A tyrosine set among the acidic side chains of a helix is the most distinctive residue of this site on the addiction module toxin RelE from Weissella confusa. Beside it lie several leucines and valines and a short strand that carries a lysine. The binder is a nanobody of 114 residues. All structures and outcomes here are computed from modelled interfaces, and none is measured.

Target sequence: MEEQLTFPDGLKPVLPNVFLSRVTRFIADNDLKDISEDIYDELEAAVDFLAETNTLPPEYKLHLLVKQPWLGYLEFHLFDDILIIAKYNNRQNTFKFLWIKTHEELHDGNIE

Starting nanobody: DVQLQESGGGLVQAGGSLRLSCAASGSISNFFLMGWWRQAPGKEREFVARIFLFVHKKLADSVKGRFTISIDSAENTLALQMNRLKPEDTAVYYCFAQYEDEYWGQGTQVTVSS

Structure prediction before any mutation:
Amino acid sequence: MEEQLTFPDGLKPVLPNVFLSRVTRFIADNDLKDISEDIYDELEAAVDFLAETNTLPPEYKLHLLVKQPWLGYLEFHLFDDILIIAKYNNRQNTFKFLWIKTHEELHDGNIE
Amino acid sequence: DVQLQESGGGLVQAGGSLRLSCAASGSISNFFLMGWWRQAPGKEREFVARIFLFVHKKLADSVKGRFTISIDSAENTLALQMNRLKPEDTAVYYCFAQYEDEYWGQGTQVTVSS
């Protein structure tokens, strides 16, 4: 019953250089080197789903964030406590990956 | 507005090797996904190899163990080393890179004779 967010055809996933840096730092800061290949595998799978189907499978739990400072951002789960924060631009039909965070990091409101 | 240009294709006997290169007009560091696809006559274009986020490499099962994908940041090029070539590797090989848009090279012909 929960409505799955979908986007117009031709959705463009975008992973800017700042996101690449954030993934590297996130893996180091959270001592996640032992699962780094799984993180990259799941990120690429998410990119493929977005590009091919204009949405993510329900398992990713893609949804809008509704509290400051994240109001207007999207969030989905790579794993139970590994979250991707993203932004949709309807003029360009782009899905831009911005942050990777744990739930604790998200709740602290740190946008760095 | 990015231009990709492949080089290194040609005719080679089975068991031989070739190295393809892909030069980009813009900085290759801007692309989160880069790779190689190929298309044989009468077939659909098929995946060969890619690098995701500059660190995560994947190769198609049909070429795993024989092909190697790499980036040369100093030369601003993407490379595909092809060893132990087989006649079924005969195809036009396309360089691919992605940022907001997808960019494709013009293709380079690889022909493997028996």

Numbering is sequential along each chain rather than by an antibody scheme. At the start, the binder's CDR2 covers target Y40 and nearby leucines with F52, L53, F54 and V55, while its R50 and H56 meet the acidic residues. Binder F32 in CDR1 rests on target V14 and L15, and CDR3 reaches the strand. Each trial places mutations in the best binder so far, called the reference.

Trial 1, F32L+L33I+R50S+V55L, ranks far lower than the starting design. In the reference, binder R50 forms a salt bridge with target E44, which binder L33 grazes, and binder F32 and V55 lie against hydrophobic surface. The variant cannot be placed reliably. Losing both a positive charge and an aromatic ring is a plausible cause, but the mutations are not separated.

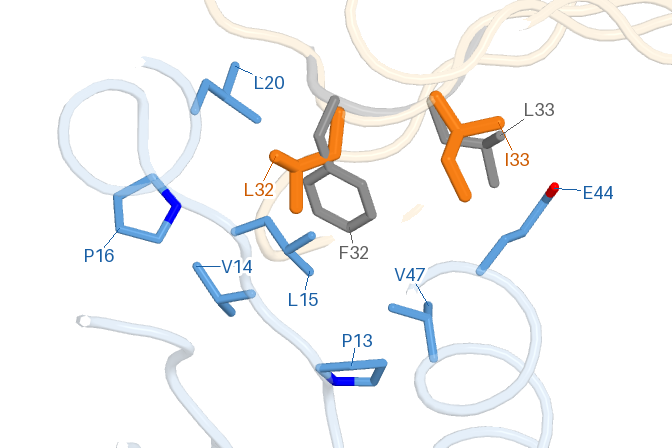
F32L+L33I, with the variant laid onto the earlier pose, showing old side chains in gray, new ones in orange and target residues, including V14, L15 and E44, in blue. Dashes in these pictures mark polar contacts in a single prediction; the text goes by what most predictions agree on, which may be fewer bonds.

In trial 2, F54Q+D101G, predicted binding is improved. Binder Q54 rests on target L20 just as the phenylalanine did, while G101 gives up the salt bridge to target K12. The contacts do not explain the gain, although a polar side chain may suit position 54 at the edge of the hydrophobic patch. Both mutations are carried forward.

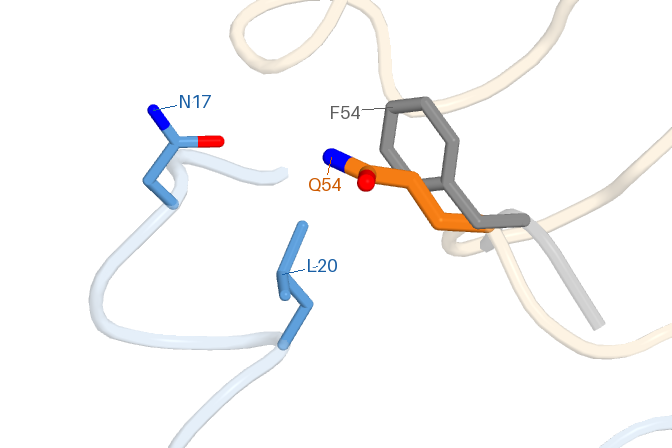
F54Q beside target N17 and L20.

Trial 3, N30H+F32L+R50I+Y99L, comes out behind in the prediction. The nanobody adopts a different pose. Its residue 32 leaves target P13, V14 and L15 for Y88 and N90, and its residue 30 trades a hydrogen bond with target N17 for a backbone one with N90. Binder I50, unable to pair with target E44, lies on target L64, and binder L99 has no lasting partner. As in trial 1, removing F32 and the charge at 50 together may unseat the binder.

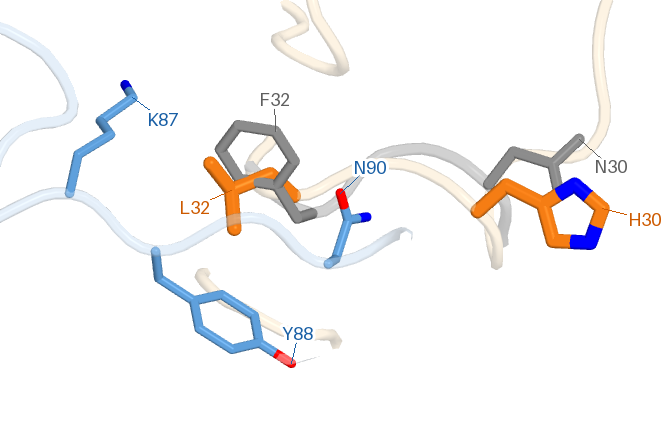
F32L+N30H near target K87, Y88 and N90, with the old binder laid onto the new pose.

Trial 4, S29T+F32W+F52G+Q54F, is predicted to be very harmful. Binder F52 had sat in the middle of the site, against target L15, L43, E44 and V47, and no dependable pose emerges for the variant. Glycine probably leaves that surface uncovered, though the bulkier tryptophan at 32 or the other mutations could contribute.

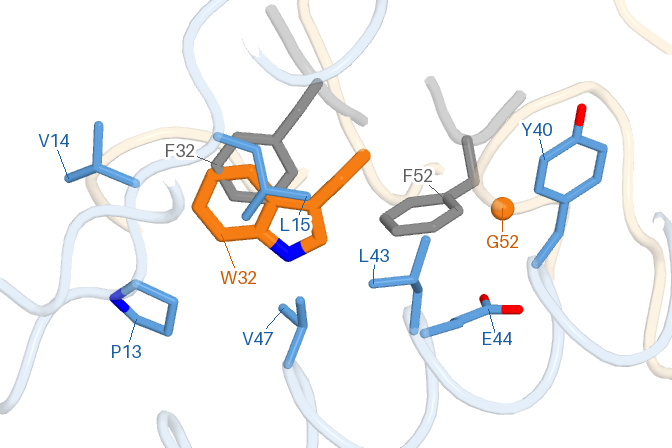
F32W+F52G with target V14, L15, Y40, L43 and V47.

With S29D+R50K, trial 5 is more likely to bind, by the model. Binder K50 keeps the packing and salt bridge that arginine made with target E44, and binder D29, like the serine, only brushes target N17. Binder F32 loses target V14, and binder L53 loses target L20, so the contacts offer no clear reason for the improvement. The variant becomes the reference, with neither mutation credited alone.

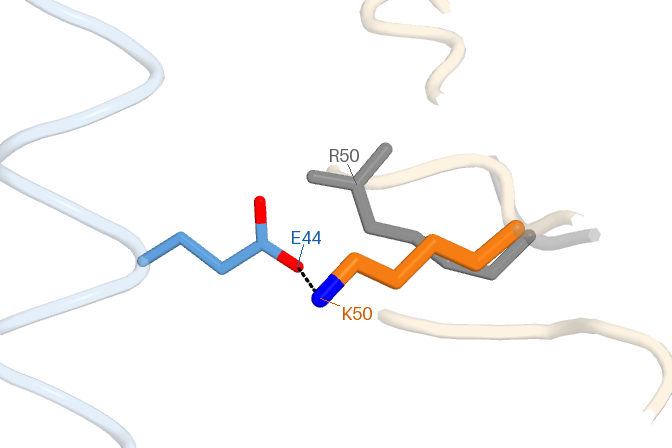
R50K next to target E44.

Trial 6, H56N+Q98W, ranks lower than this new reference. Binder H56 had hydrogen bonded to target E37 and D41; the smaller asparagine keeps D41 and the packing on target Y40 but lets go of E37. Binder W98 reaches target A51, where glutamine had no stable contact. Elsewhere, binder F52 gains target Y40 and binder K58 pairs with target E37, while binder Q54 loses a hydrogen bond to target N17. The new contacts apparently do not make up for the lost ones.

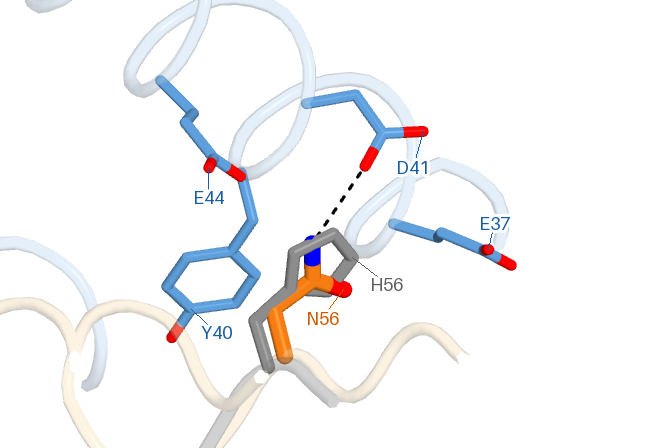
H56N among target E37, Y40, D41 and E44.

Predicted binding is sharply reduced in trial 7, K50S+Q54F. Serine is short and uncharged, and it scarcely reaches target E44, which pairs with binder K58 instead. Binder F54 still lies on target L20 but cannot make the glutamine's hydrogen bond to target N17. Either polar loss may matter, and the return of binder F32 to target V14 does not compensate.

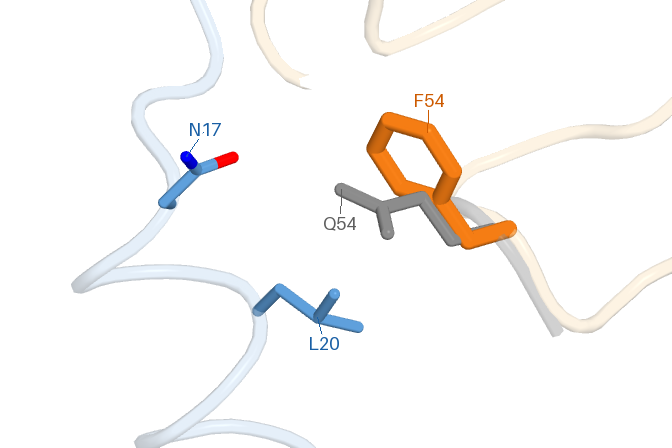
Q54F beside target N17 and L20.

Trial 8, H56N+Q98W+G101D+E102K, comes out far ahead in the prediction. Binder D101 restores the salt bridge to target K12, and binder W98 now spreads over target P13, V47 and A51. The binder's N56, F52 and K58 behave as in trial 6, its Q54 again loses target N17, and its F32 leaves target P13.

Since H56N+Q98W alone ranks lower, the difference lies with adding G101D+E102K. The salt bridge may hold CDR3 where the broad tryptophan ring can cover more hydrophobic surface. Binder K102 has no persistent contact, but swapping an acid for a base could help near an acidic helix. All four mutations pass into the reference.

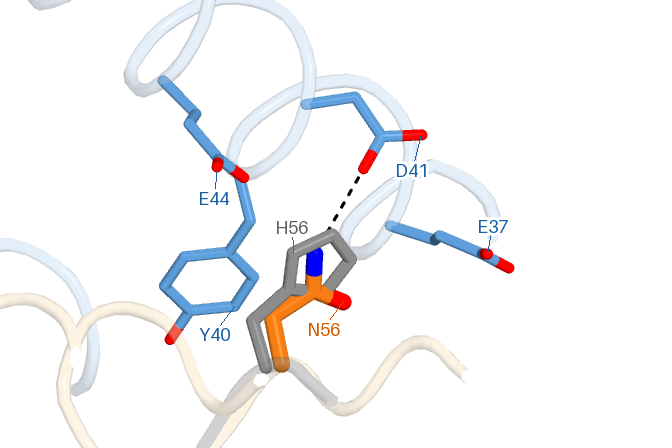
H56N with target E37, Y40, D41 and E44.

Trial 9, K50G+V55L, is much less likely to bind, by the model. Binder K50 had paired with target E44 and binder V55 had leaned on target Y40, whereas the variant finds no reliable placement. Removing the lysine is the more drastic change and fits the earlier losses with a neutral residue at 50, although leucine may also fit poorly at 55.

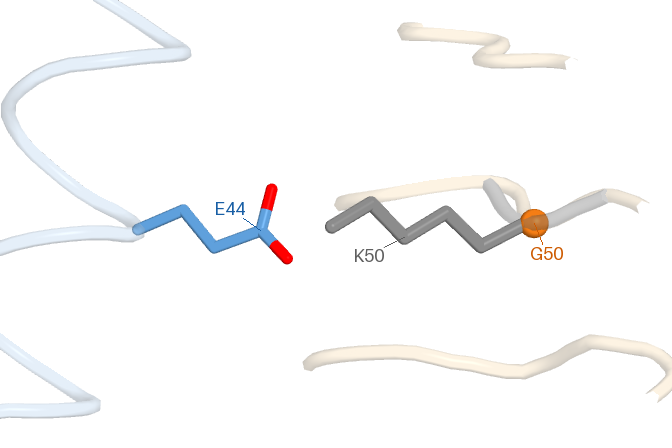
K50G near target E44, with the variant laid onto the earlier pose.

For trial 10, F52L+V55T, predicted binding is greatly reduced. In the reference, binder F52 fits against target L15, Y40, L43 and E44, with binder V55 also on the tyrosine. The variant's pose is uncertain. Leucine stays hydrophobic but lacks the flat ring, and threonine puts a hydroxyl in place of a methyl, so both may cover the area around target Y40 less well.

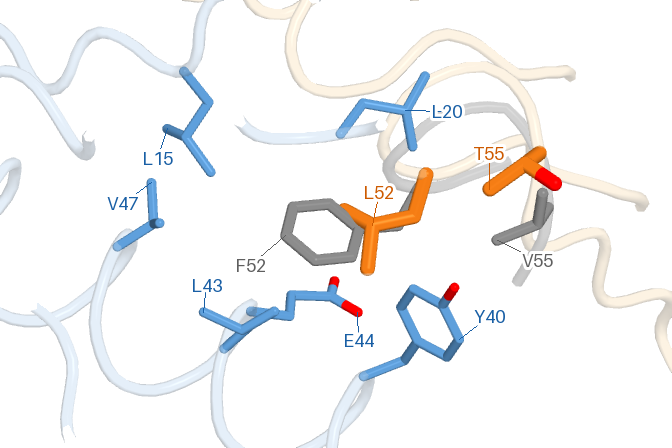
F52L+V55T with target L15, Y40, L43 and E44.

Trial 11, Q54R+Y99N, is predicted to be harmless, ranking about level with the reference, which is kept. Binder R54 lies on target L20 as glutamine did, presumably through the aliphatic part of its side chain. Binder N99 skims target P13 and V14, where the tyrosine had no regular contact. Both positions appear to tolerate some variety.

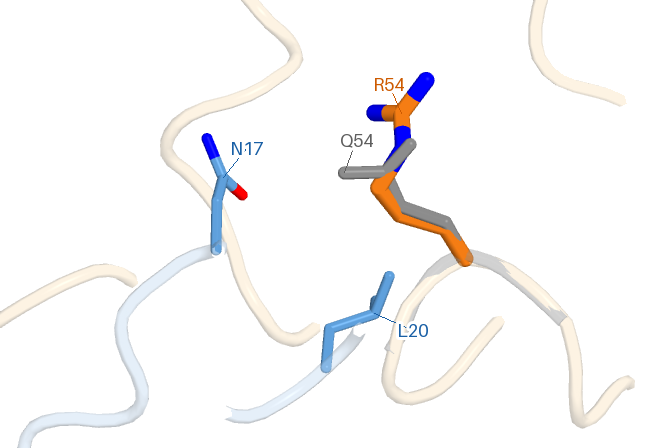
Q54R beside target N17 and L20.

Trial 12, L33Y+D101S, falls far behind in the prediction. Binder Y33 presses on target E44, which leucine only grazed, and binder S101 loses the salt bridge to target K12. Binder Q54 regains its hydrogen bond to target N17 without offsetting these changes. The tyrosine may crowd the charge pair at E44, or this CDR3 may depend on D101, even though an earlier one did without it in trial 2.

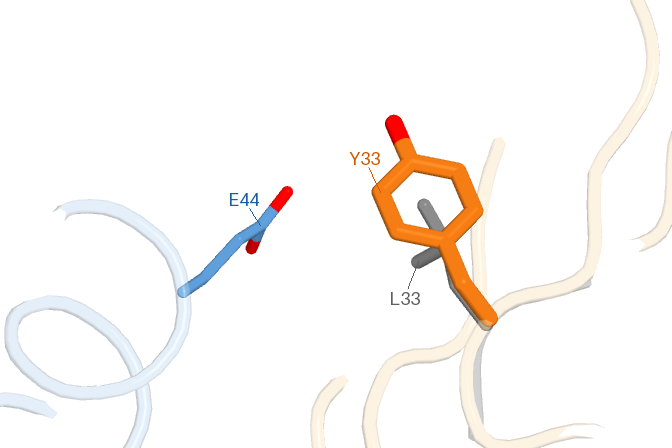
L33Y next to target E44.

In trial 13, F52I+E100L ranks far lower. The mutations replace the binder's central ring and the glutamate that rests on target V14, and the model cannot settle on a pose. Branched isoleucine probably fails to reproduce the fit of phenylalanine. Together with trial 10, this suggests that hydrophobicity is not enough at 52, though E100L may share responsibility.

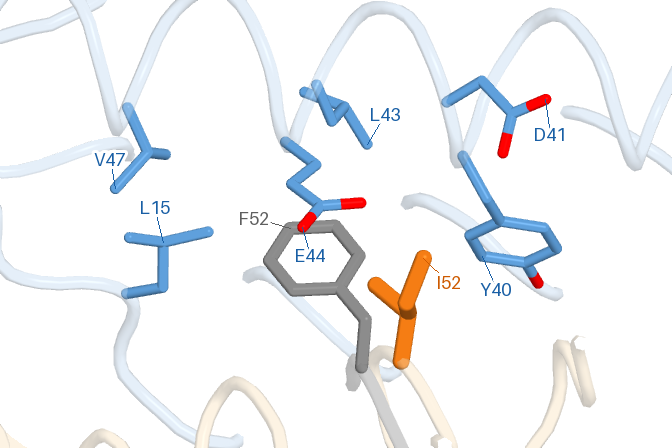
F52I among target L15, Y40, L43, E44 and V47.

Trial 14, D29F+L53D+W98R+Y99W, is predicted to be strongly harmful. Binder L53 had nestled among target L15, L20 and Y40, and binder W98 had covered target P13, V47 and A51, while positions 29 and 99 made little or no contact. No trustworthy pose remains. Placing charges on both hydrophobic patches is the likeliest cause, since burying a charge without a partner is costly.

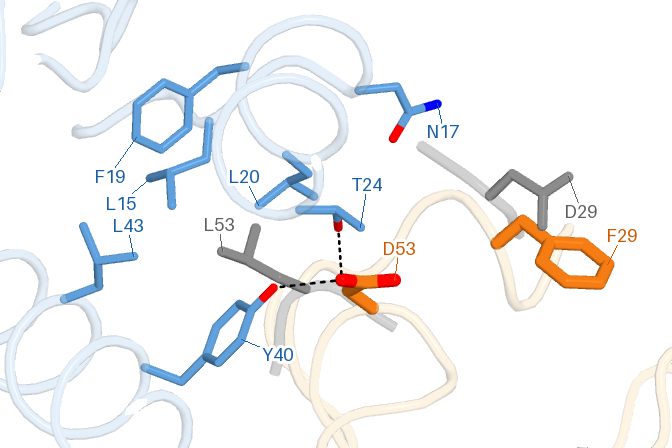
L53D+D29F with target L15, N17, L20 and Y40.

Trial 15, D29N+K50R+K57I+E100A, is less likely to bind, by the model. Binder R50 keeps the salt bridge to target E44 but not the packing, and binder residue 100 shifts from target V14 to K12. Contacts at 29 and 57 remain faint or absent. The hydrogen bond from binder N56 to target D41 disappears, as does the salt bridge from binder K58 to target E37, so the larger arginine may disturb its polar neighbours.

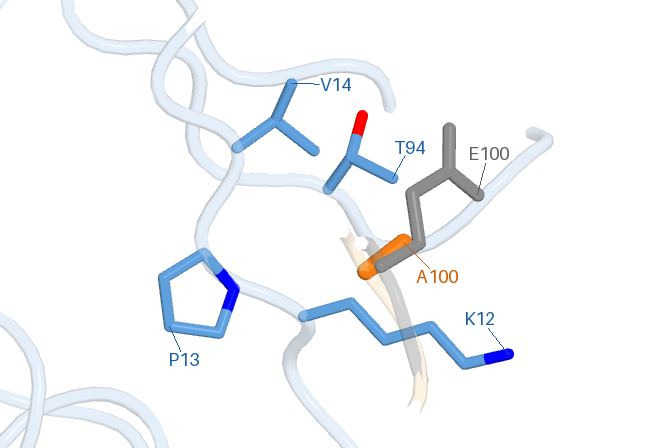
E100A near target K12, P13, V14 and T94.

With K50R+W98Q in trial 16, predicted binding is much reduced. Arginine preserves the contacts with target E44, but binder Q98 gives up target P13, V47 and A51. Binder F32 loses target V47, and binder K58 again loses target E37. New contacts from binder N30 to target N17, and from binder F32 and Y99 to target V14, do not compensate. The missing tryptophan is the most evident cause, although K50R is not excluded.

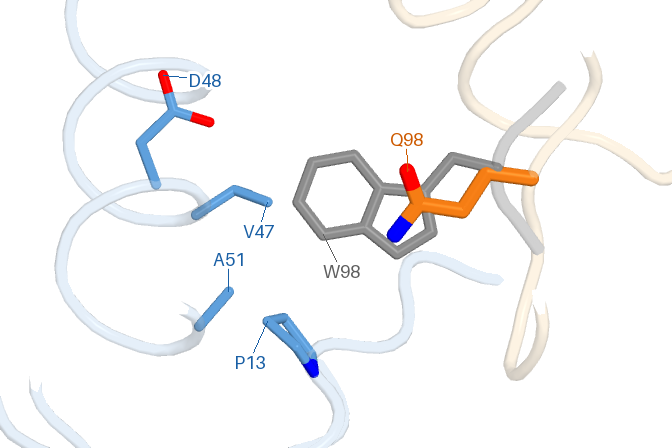
W98Q with target P13, V47, D48 and A51.

Trial 17, D29E+F52E+N56V+D101N, comes out far behind in the prediction. The variant has no convincing pose. Glutamate at binder position 52 would face the target's leucines and the like charge of its E44. In addition, valine cannot keep the side-chain hydrogen bond to target D41, nor asparagine the salt bridge to target K12, so several causes are plausible.

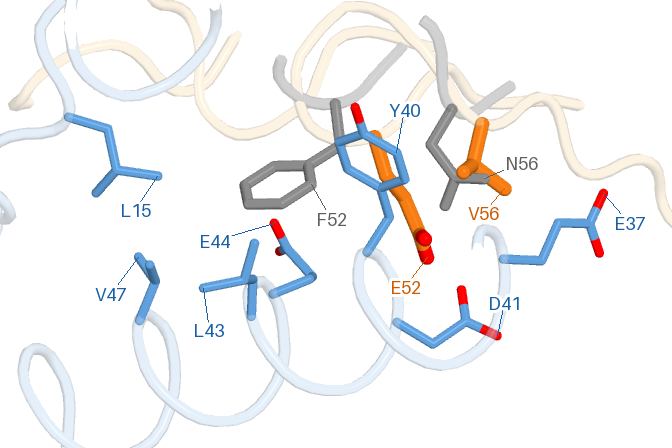
F52E+N56V among target L15, Y40, D41, L43 and E44.

Trial 18, D29E+L53F, ranks lower. Binder F53 retains the leucine's contacts with target L15, L20 and Y40 and adds target F19, but binder Q54 comes away from L20. Residue 29 of the binder still only brushes target N17. The larger ring may gain its extra reach at the expense of the loop's fit.

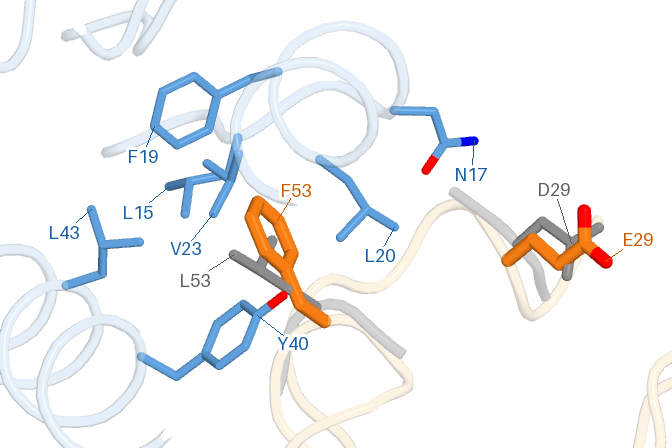
L53F+D29E with target L15, N17, F19, L20 and Y40.

The best design overall is that of trial 8, which differs from the start by S29D+R50K+F54Q+H56N+Q98W+E102K. It ranks far higher than the starting nanobody, and its interface is predicted with confidence.

Final nanobody: DVQLQESGGGLVQAGGSLRLSCAASGSIDNFFLMGWWRQAPGKEREFVAKIFLQVNKKLADSVKGRFTISIDSAENTLALQMNRLKPEDTAVYYCFAWYEDKYWGQGTQVTVSS

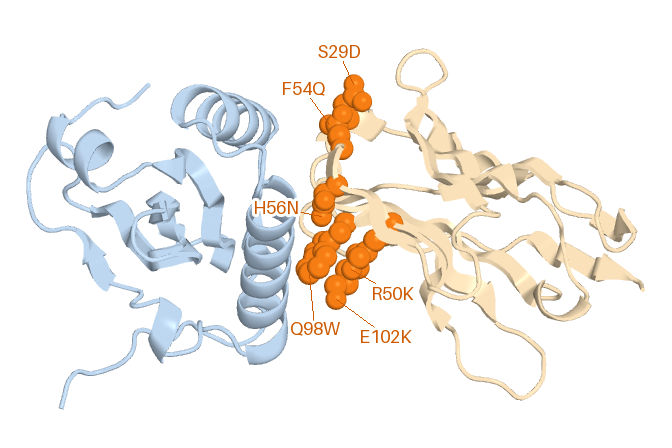
The whole final complex, with the target in pale blue, the binder in pale orange and the side chains that differ from the start as orange spheres.

Against this target, the predictions favor a hydrophobic centre bordered by complementary charges. On the binder, the centre is a phenylalanine at 52, a leucine at 53 and a valine at 55, which together cover target L15, L20, Y40 and L43, with binder F32 alongside on target L15 and V47. The acidic helix is best met by a positive residue at 50, preferably lysine, for target E44, a hydrogen-bonding residue at 56 for target D41, and a lysine at 58 for target E37 and D41. In CDR3, tryptophan at 98 is favored over the patch of target P13, V47 and A51 when binder D101 and K102 accompany it, with the aspartate pairing with target K12. Binder position 54 accepts glutamine or arginine, and 99 accepts tyrosine or asparagine.

The predictions disfavor designs with a neutral residue at 50, a non-aromatic residue at 52, charges on the hydrophobic patches, or larger rings at 33 and 53. Because every trial combines mutations, these preferences for single positions remain inferences.